# Editing an antibody Fv against a Dorea PucR protein

The target was the PucR C-terminal helix-turn-helix domain-containing protein from Dorea.

Target sequence: MGKSTPVFQVHHSYESALTAINTLTNTSENFALFDDLTLQLILSSVTDDTRNHFLQKTISGLSTQDLDIIKVYFSEDMSLIRTCGKLYLHKNTLQYKLNRIHKITGLNPRKFQDAVLLYLAVLLRTNL

Starting Fv, with heavy (HC) and light (LC) chains each numbered sequentially: VH: QVQLVQSGAEVKKPGASVKVSCKAFGYTFTDYLIHWVRQAPGQGLEWVGWINPDSGDTNYAQKFQGRVTMTRDTSISTAYMELSRLRSDDTAVYYCARSSKLVPRFRIWGQGTMVTVSS VL: DIQMTQSPSSVSASVGDRVTIACRASESVYILLNWYQQRPGKAPQLLIYAASNLRSGVPSRFSGSGSGTDFTLTINSLQPEDFATYYCQQEKGLPVTFGGGTKLEIK

The two are predicted to dock like this:
Amino acid sequence: MGKSTPVFQVHHSYESALTAINTLTNTSENFALFDDLTLQLILSSVTDDTRNHFLQKTISGLSTQDLDIIKVYFSEDMSLIRTCGKLYLHKNTLQYKLNRIHKITGLNPRKFQDAVLLYLAVLLRTNL
Amino acid sequence: QVQLVQSGAEVKKPGASVKVSCKAFGYTFTDYLIHWVRQAPGQGLEWVGWINPDSGDTNYAQKFQGRVTMTRDTSISTAYMELSRLRSDDTAVYYCARSSKLVPRFRIWGQGTMVTVSS
Amino acid sequence: DIQMTQSPSSVSASVGDRVTIACRASESVYILLNWYQQRPGKAPQLLIYAASNLRSGVPSRFSGSGSGTDFTLTINSLQPEDFATYYCQQEKGLPVTFGGGTKLEIK
Repeated sequence: MGKSTPVFQVHHSYESALTAINTLTNTSENFALFDDLTLQLILSSVTDDTRNHFLQKTISGLSTQDLDIIKVYFSEDMSLIRTCGKLYLHKNTLQYKLNRIHKITGLNPRKFQDAVLLYLAVLLRTNL
Repeated sequence: QVQLVQSGAEVKKPGASVKVSCKAFGYTFTDYLIHWVRQAPGQGLEWVGWINPDSGDTNYAQKFQGRVTMTRDTSISTAYMELSRLRSDDTAVYYCARSSKLVPRFRIWGQGTMVTVSS
Repeated sequence: DIQMTQSPSSVSASVGDRVTIACRASESVYILLNWYQQRPGKAPQLLIYAASNLRSGVPSRFSGSGSGTDFTLTINSLQPEDFATYYCQQEKGLPVTFGGGTKLEIK
């Protein structure tokens, strides 16, 4: 499924990507990428107890397949079309799966505030 | 339950190569990084590099660039470290250790593999 | 590269003593600092993560403090099982680097 770069390696890749972004012309979409070192700082300070409680309240009911689906969905910037392409799914099938995730977790992957919680849960799913 | 089990001790001549294995149990192998850390007798810990078992991507400490190769076989949840052109100062215990992809924090270590390089 | 310097390199102490081990980073690592204990012939084991958080199962006589460049591991009321080598390790970036270790020996 989707392959991921470790956050601490992304610091070096981030510096290279940031350089490339900074050489591009300023556009209406010129928001800075979230600093991966800043995210590393936030997540690194999360205690085991807080992590376990958070995961239990968010993604404990999801299968491995469900977690892979939302991982790809978020990596594709919540694009149904691109996610379908990567997962080899029809649009209606992906929508059904996202609705099912919403029902299980109480969090809507298409709603930004809920997606943030699901994304953090995906990041924290592996034990720090 | 979660553990890393390494291959047995090796004795090598200078100029040879060694390949150490690290088999993962009790967790999803592709969700975590595998690092290699060595320790010469009576000395401290020295990071060699990591492999991402999902992508196969690697990162090596500069000291080992050109001599170390890290690989994995996801079908048997096993990571490998091969060190070539061995010298006497490569004599060390080689550990594998697991970290998340978020922080290089080592909660789980293999038992270590002694590699002795002598003429 | 971020150099990690530990002091002292060794300390001799008795059961019941309080011991403090220092670790200094060559640049700020914020709180991104871990402590490991290594008993003779064994792999290192994580004791403390993110400067001050005890791993589950680690006795409360261990504590960590500090941020930025200066960090301290403290062991109150030493027990026989605490005689080991202790390493700090920064988790801010690559390459991963460890302190040189502090060997805690029985007096």

Nothing here was measured experimentally; all structures and binding effects were computational predictions.

## Candidate 1: HC K101->P and HC L102->I

There was reason to expect stronger binding from HC K101->P and HC L102->I, both in CDR-H3. The lysine had rested on target P6 and shared a backbone hydrogen bond with V7, whereas proline, which has no backbone NH to donate, lay against target T126. Isoleucine kept leucine's hydrophobic partners, target L43, L123 and L128, but let go of V7.

The pose shifted, and HC D31 left target T126. The loop may have fitted the target's helices better, though neither edit could be credited alone. This became the running best.

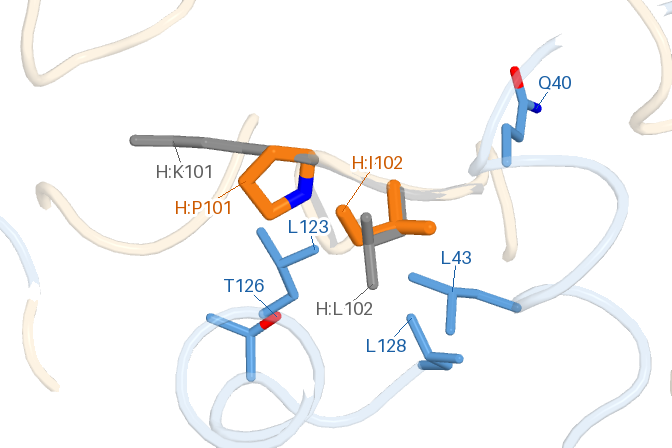
HC L102->I and HC K101->P, with old side chains in gray overlaid on the new pose, new ones in orange, and target Q40, L43, L123, T126 and L128 in blue. Dashes in these pictures mark polar contacts in a single prediction; only those that persist from model to model count as bonds in the text.

## Candidate 2: LC Y30->G

With LC Y30->G in CDR-L1, the complex was predicted to be less stable. In the running best, the tyrosine lay against target D36 and hydrogen-bonded to it. Glycine made no lasting contact, and the binder shifted. Losing both ring and hydroxyl probably explained the decline, and the tyrosine stayed.

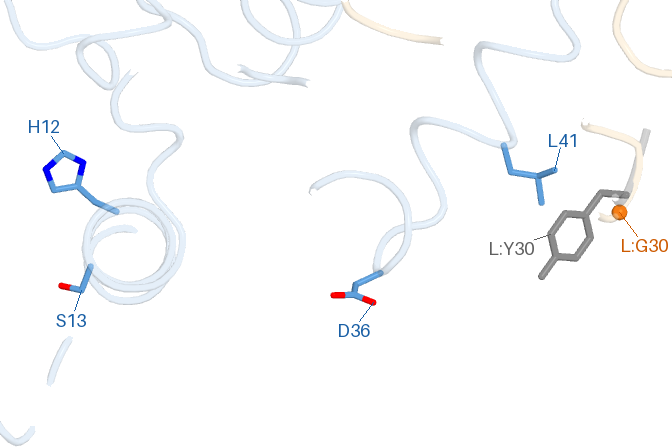
LC Y30->G with target H12, S13, D36 and L41.

## Candidate 3: HC V103->L and HC R107->G

What HC V103->L and HC R107->G did in CDR-H3, basically, was reduce predicted binding. Leucine kept valine's contact with target S44 but traded L128 for Q40. The arginine had formed a salt bridge with target D48, leaned on N127 and L128, and hydrogen-bonded to the L128 backbone. Glycine did none of this, and LC Y49 also lost its packing against target D48.

The missing arginine seemed the likelier cause, though this pair could not separate the effects. Neither edit was kept.

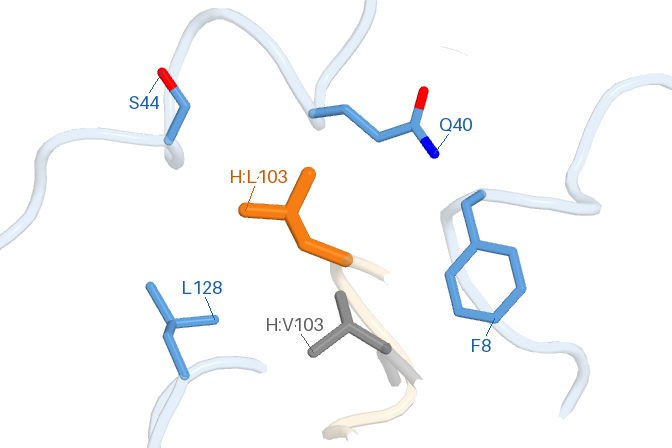
HC V103->L with target F8, Q40, S44 and L128.

## Candidate 4: HC R107->Y

Weaker binding was to be expected from HC R107->Y. Tyrosine still reached target D48 and L128, but a hydrogen bond replaced the salt bridge, and the bond to the L128 backbone vanished. As the binder moved, LC L94 gained target F31, while HC V103 lost target L128 and LC I31 lost target S45. A large neutral side chain apparently could not stand in for arginine, and the edit was dropped.

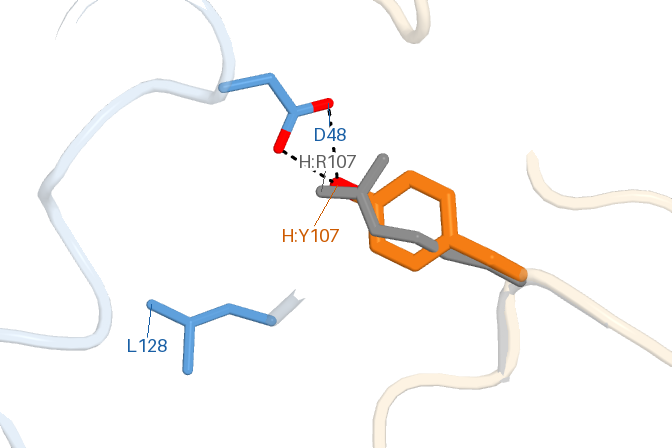
HC R107->Y with target D48 and L128, the old binder overlaid on the new pose.

## Candidate 5: HC R107->N

Once the binder acquired HC R107->N, the modelled complex was less stable. Asparagine preserved the hydrogen bond to the target L128 backbone, but not the salt bridge or packing, probably because it is short and uncharged. HC V103 also slipped off target L128, and LC Y49 no longer rested on target D48. The running best stood.

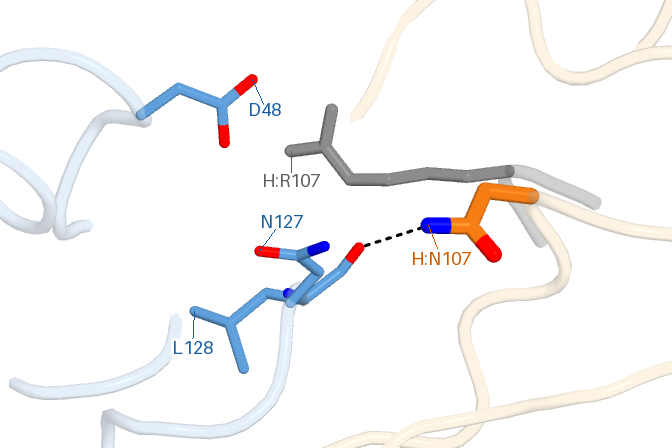
HC R107->N with target D48, N127 and L128.

## Candidate 6: HC S100->K and LC Y30->I

Together, HC S100->K in CDR-H3 and LC Y30->I cut predicted binding sharply. The serine had sat against target L128, and the tyrosine had hydrogen-bonded to target D36. The edited binder could not be placed reliably, so there were no new contacts to interpret. A long lysine might have crowded its site, and isoleucine lacks tyrosine's hydroxyl, but either explanation was a guess. Both edits were discarded.

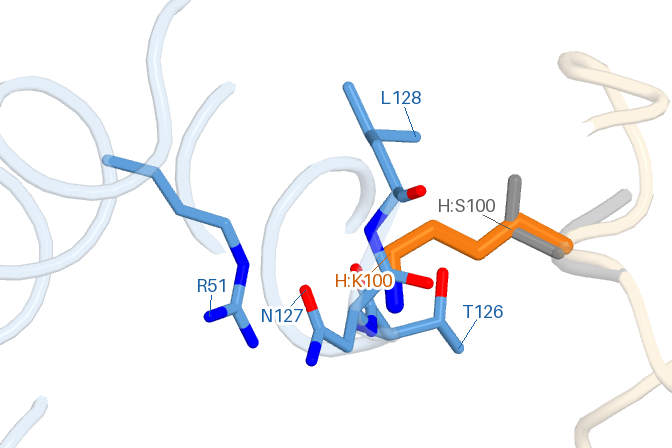
HC S100->K overlaid on the earlier design's pose, with target R51, T126, N127 and L128.

## Candidate 7: HC R107->S and LC K92->T

There was reason to expect that HC R107->S, paired with LC K92->T in CDR-L3, weakened binding. The arginine and lysine had formed salt bridges with target D48 and D36, respectively. Serine only grazed target L128, threonine hardly reached target Q40, and LC Y49 again lost its packing on target D48. Removing positive partners for acidic residues plausibly caused the loss, and neither edit went forward.

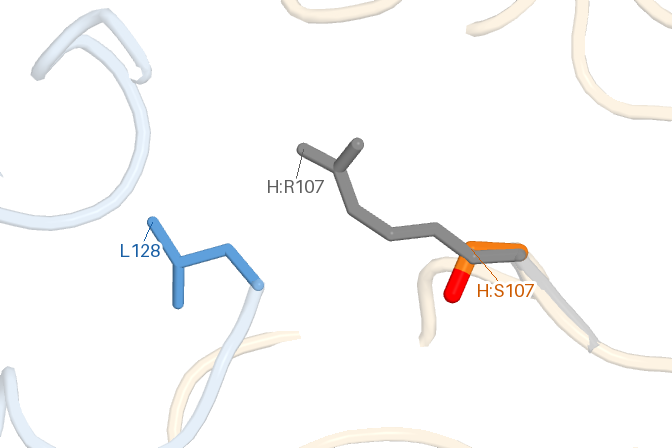
HC R107->S with target L128, the old binder overlaid on the new pose.

## Candidate 8: LC R55->K and LC E91->S

With LC R55->K in CDR-L2 and LC E91->S in CDR-L3, the complex was computed to be more stable. Their own contacts did not explain why: LC position 55 had no steady target partner before or after, and LC position 91 kept its backbone hydrogen bond to target Q40.

The benefit may have come from the shifted pose. HC D31 gained a salt bridge with target K71, and HC Y32 and HC R98 gained hydrogen bonds to the target L128 backbone. In exchange, HC Y32 lost its bond to target N127, HC S100 left target L128, and HC P101 left target T126. Both edits joined the running best.

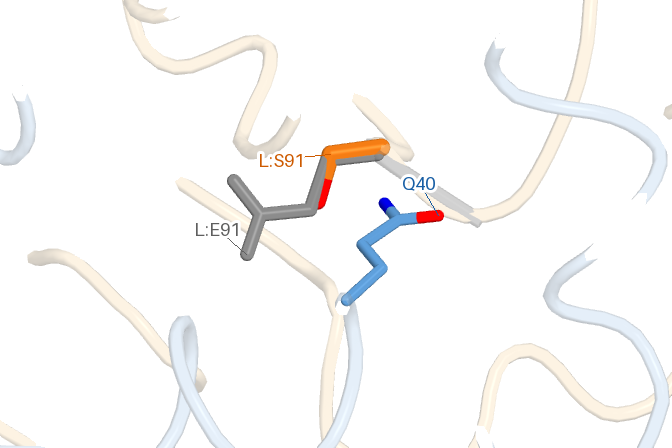
LC E91->S with target Q40, the old binder overlaid on the new pose.

## Candidate 9: HC R98->G and HC S100->G

The basic effect of HC R98->G and HC S100->G in CDR-H3 was to lower predicted binding. The arginine's hydrogen bond to the target L128 backbone disappeared. Where serine had rested on target T126, glycine merely brushed T126 and N127.

HC D31, HC Y32 and HC P101 gained packing, but HC Y32 and HC R107 lost hydrogen bonds to the target backbone. The glycines may also have made the loop too flexible. They were not kept.

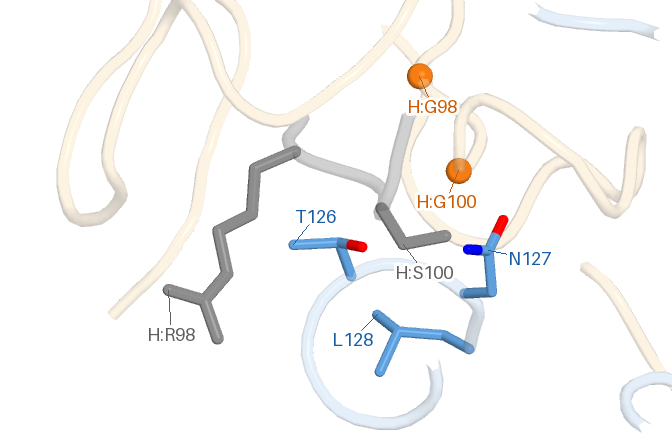
HC S100->G and HC R98->G with target T126, N127 and L128.

## Candidate 10: LC P95->Q

Stronger binding was to be expected from LC P95->Q in CDR-L3. Neither residue made steady contact with the target, so the effect was probably indirect: replacing a rigid proline may have let the loop settle differently. In the new pose, the LC G93 backbone hydrogen-bonded to target Q40, LC L32 pressed against that same glutamine, and HC P101 returned to target T126. This became the running best.

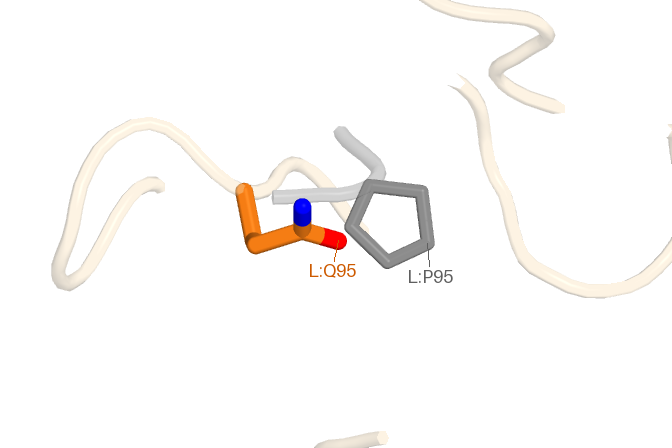
LC P95->Q, with no target residue near enough to be drawn.

## Candidate 11: HC T28->Q and LC Y49->P

Given HC T28->Q in CDR-H1 and LC Y49->P in the framework, the modelled complex was far less stable. HC position 28 only skimmed target T64 either way. The tyrosine, however, had lain against target T47 and D48 and hydrogen-bonded to the D48 backbone, and proline kept none of that.

HC I102 also lost target L39, HC V103 lost target L43, and LC G93 lost its bond to target Q40. Proline, which can distort a framework strand, was the likelier culprit, though it was not tested alone. Both edits were dropped.

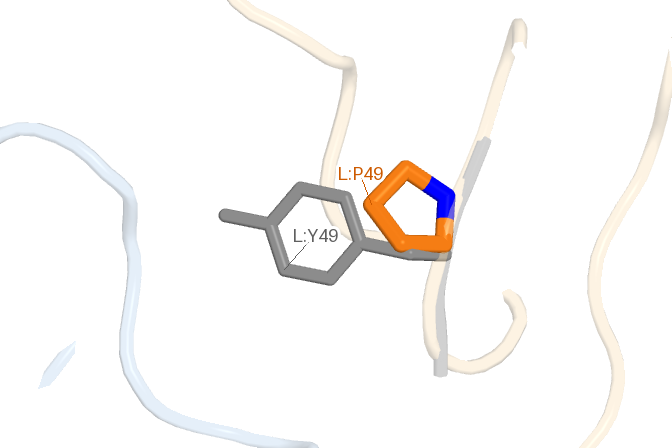
LC Y49->P, the old binder overlaid on the new pose, with no target residue near enough to be drawn.

## Candidate 12: HC R107->G

What HC R107->G did by itself was reduce predicted binding. It removed the salt bridge to target D48, a hydrogen bond to the N127 backbone and packing against L128. HC P101 also lost target T126. With no second edit involved, this supported the inference that the arginine's contacts mattered in candidate 3. The arginine stayed.

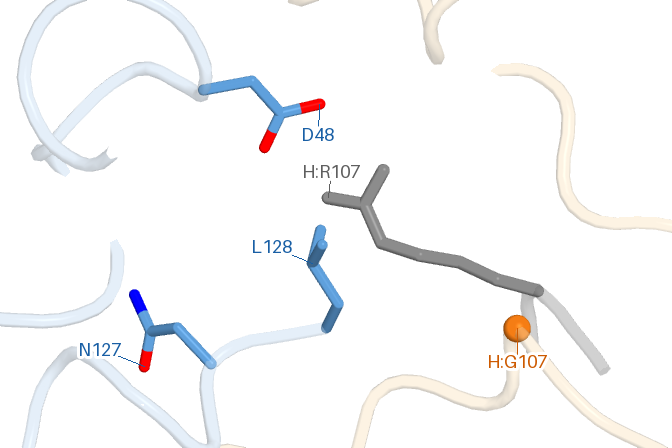
HC R107->G with target D48, N127 and L128.

## Candidate 13: HC S100->N and HC R107->G

There was reason to expect much weaker binding from HC S100->N with HC R107->G. Where serine had simply leaned on target T126, asparagine hydrogen-bonded to T126 and the L123 backbone and touched L128. Glycine again forfeited the arginine's contacts.

In the shifted pose, HC D31, HC Y32 and HC V103 gained contacts, while HC R98 lost its bond to target L128 and LC K92 left target L37. The drop exceeded that of glycine alone, suggesting that asparagine hurt in this combination despite its new bonds. Neither edit was kept.

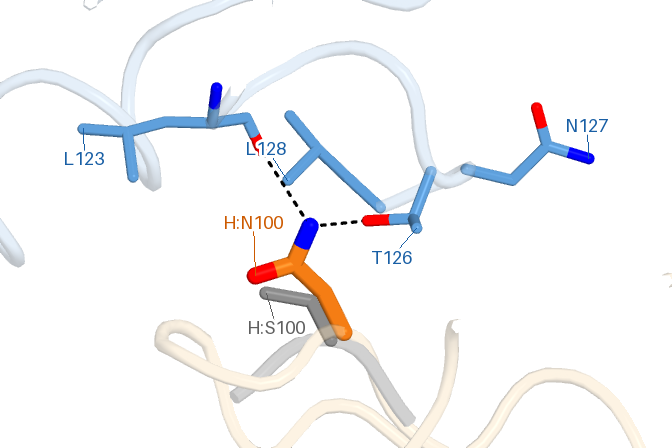
HC S100->N with target L123, T126, N127 and L128.

## Candidate 14: HC S100->H

With HC S100->H, the complex was predicted to be about as stable as before. Histidine kept serine's contact with target T126, added N127 and L128, and hydrogen-bonded to the L123 backbone. HC Y32 and HC V103 gained contacts too. However, HC R98, HC P101 and HC I102 lost target L128, T126 and L123, respectively. The larger ring seemed to gain at its neighbors' expense, and the running best was unchanged.

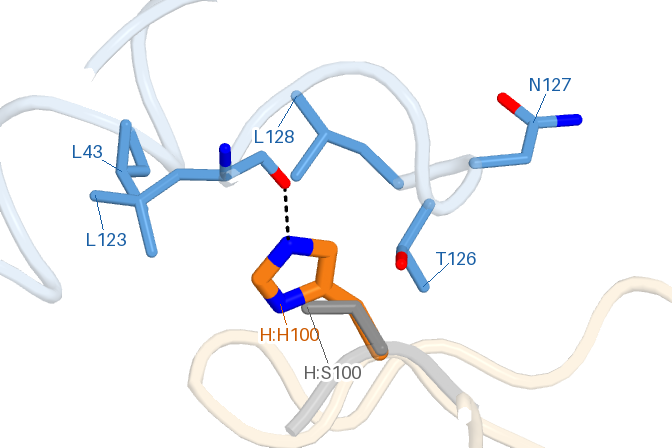
HC S100->H with target L43, L123, T126, N127 and L128.

## The final design

The overall best was candidate 10, carrying HC K101->P, HC L102->I, LC R55->K, LC E91->S and LC P95->Q. It was predicted to bind far better than the starting Fv, with moderate confidence in the modelled interface.

Final sequence: VH: QVQLVQSGAEVKKPGASVKVSCKAFGYTFTDYLIHWVRQAPGQGLEWVGWINPDSGDTNYAQKFQGRVTMTRDTSISTAYMELSRLRSDDTAVYYCARSSPIVPRFRIWGQGTMVTVSS VL: DIQMTQSPSSVSASVGDRVTIACRASESVYILLNWYQQRPGKAPQLLIYAASNLKSGVPSRFSGSGSGTDFTLTINSLQPEDFATYYCQQSKGLQVTFGGGTKLEIK

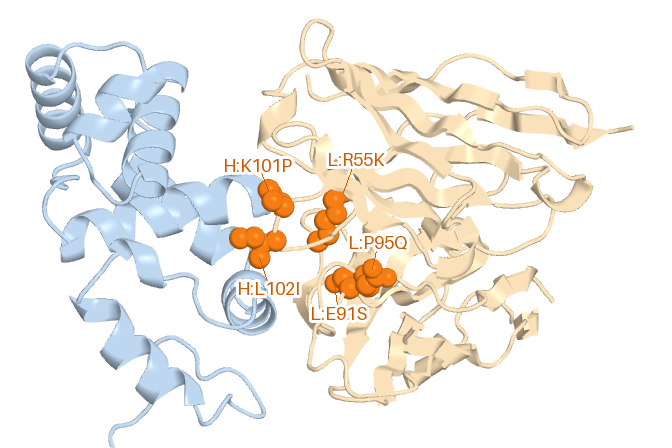
The whole final complex, with the target in pale blue, the binder in pale orange and side chains that differ from the start as orange spheres.

## What this target wanted from a binder

The predictions favored arginine at HC 107, long and charged enough to link target D48 with N127 and L128, and tyrosine at LC 49 against target T47 and D48. They also favored a nonpolar stretch in CDR-H3, with HC P101 on target T126, HC I102 among target L39, L43 and L123, and HC V103 beside target L43 and S44.

Around these, HC R98 bonded to the target L128 backbone, the aromatic LC Y30 ended up on target L41, and the backbones of LC S91 and LC G93 held target Q40. Glutamine was preferred to proline at LC 95, even without a direct contact. A small serine sufficed at HC 100, where extra contacts brought no predicted gain.

The predictions argued against neutral replacements for HC R107, glycine at LC 30, and paired glycines at HC 98 and HC 100. Proline at LC 49 and lysine or asparagine at HC 100 also looked risky, although each was tried only alongside another edit.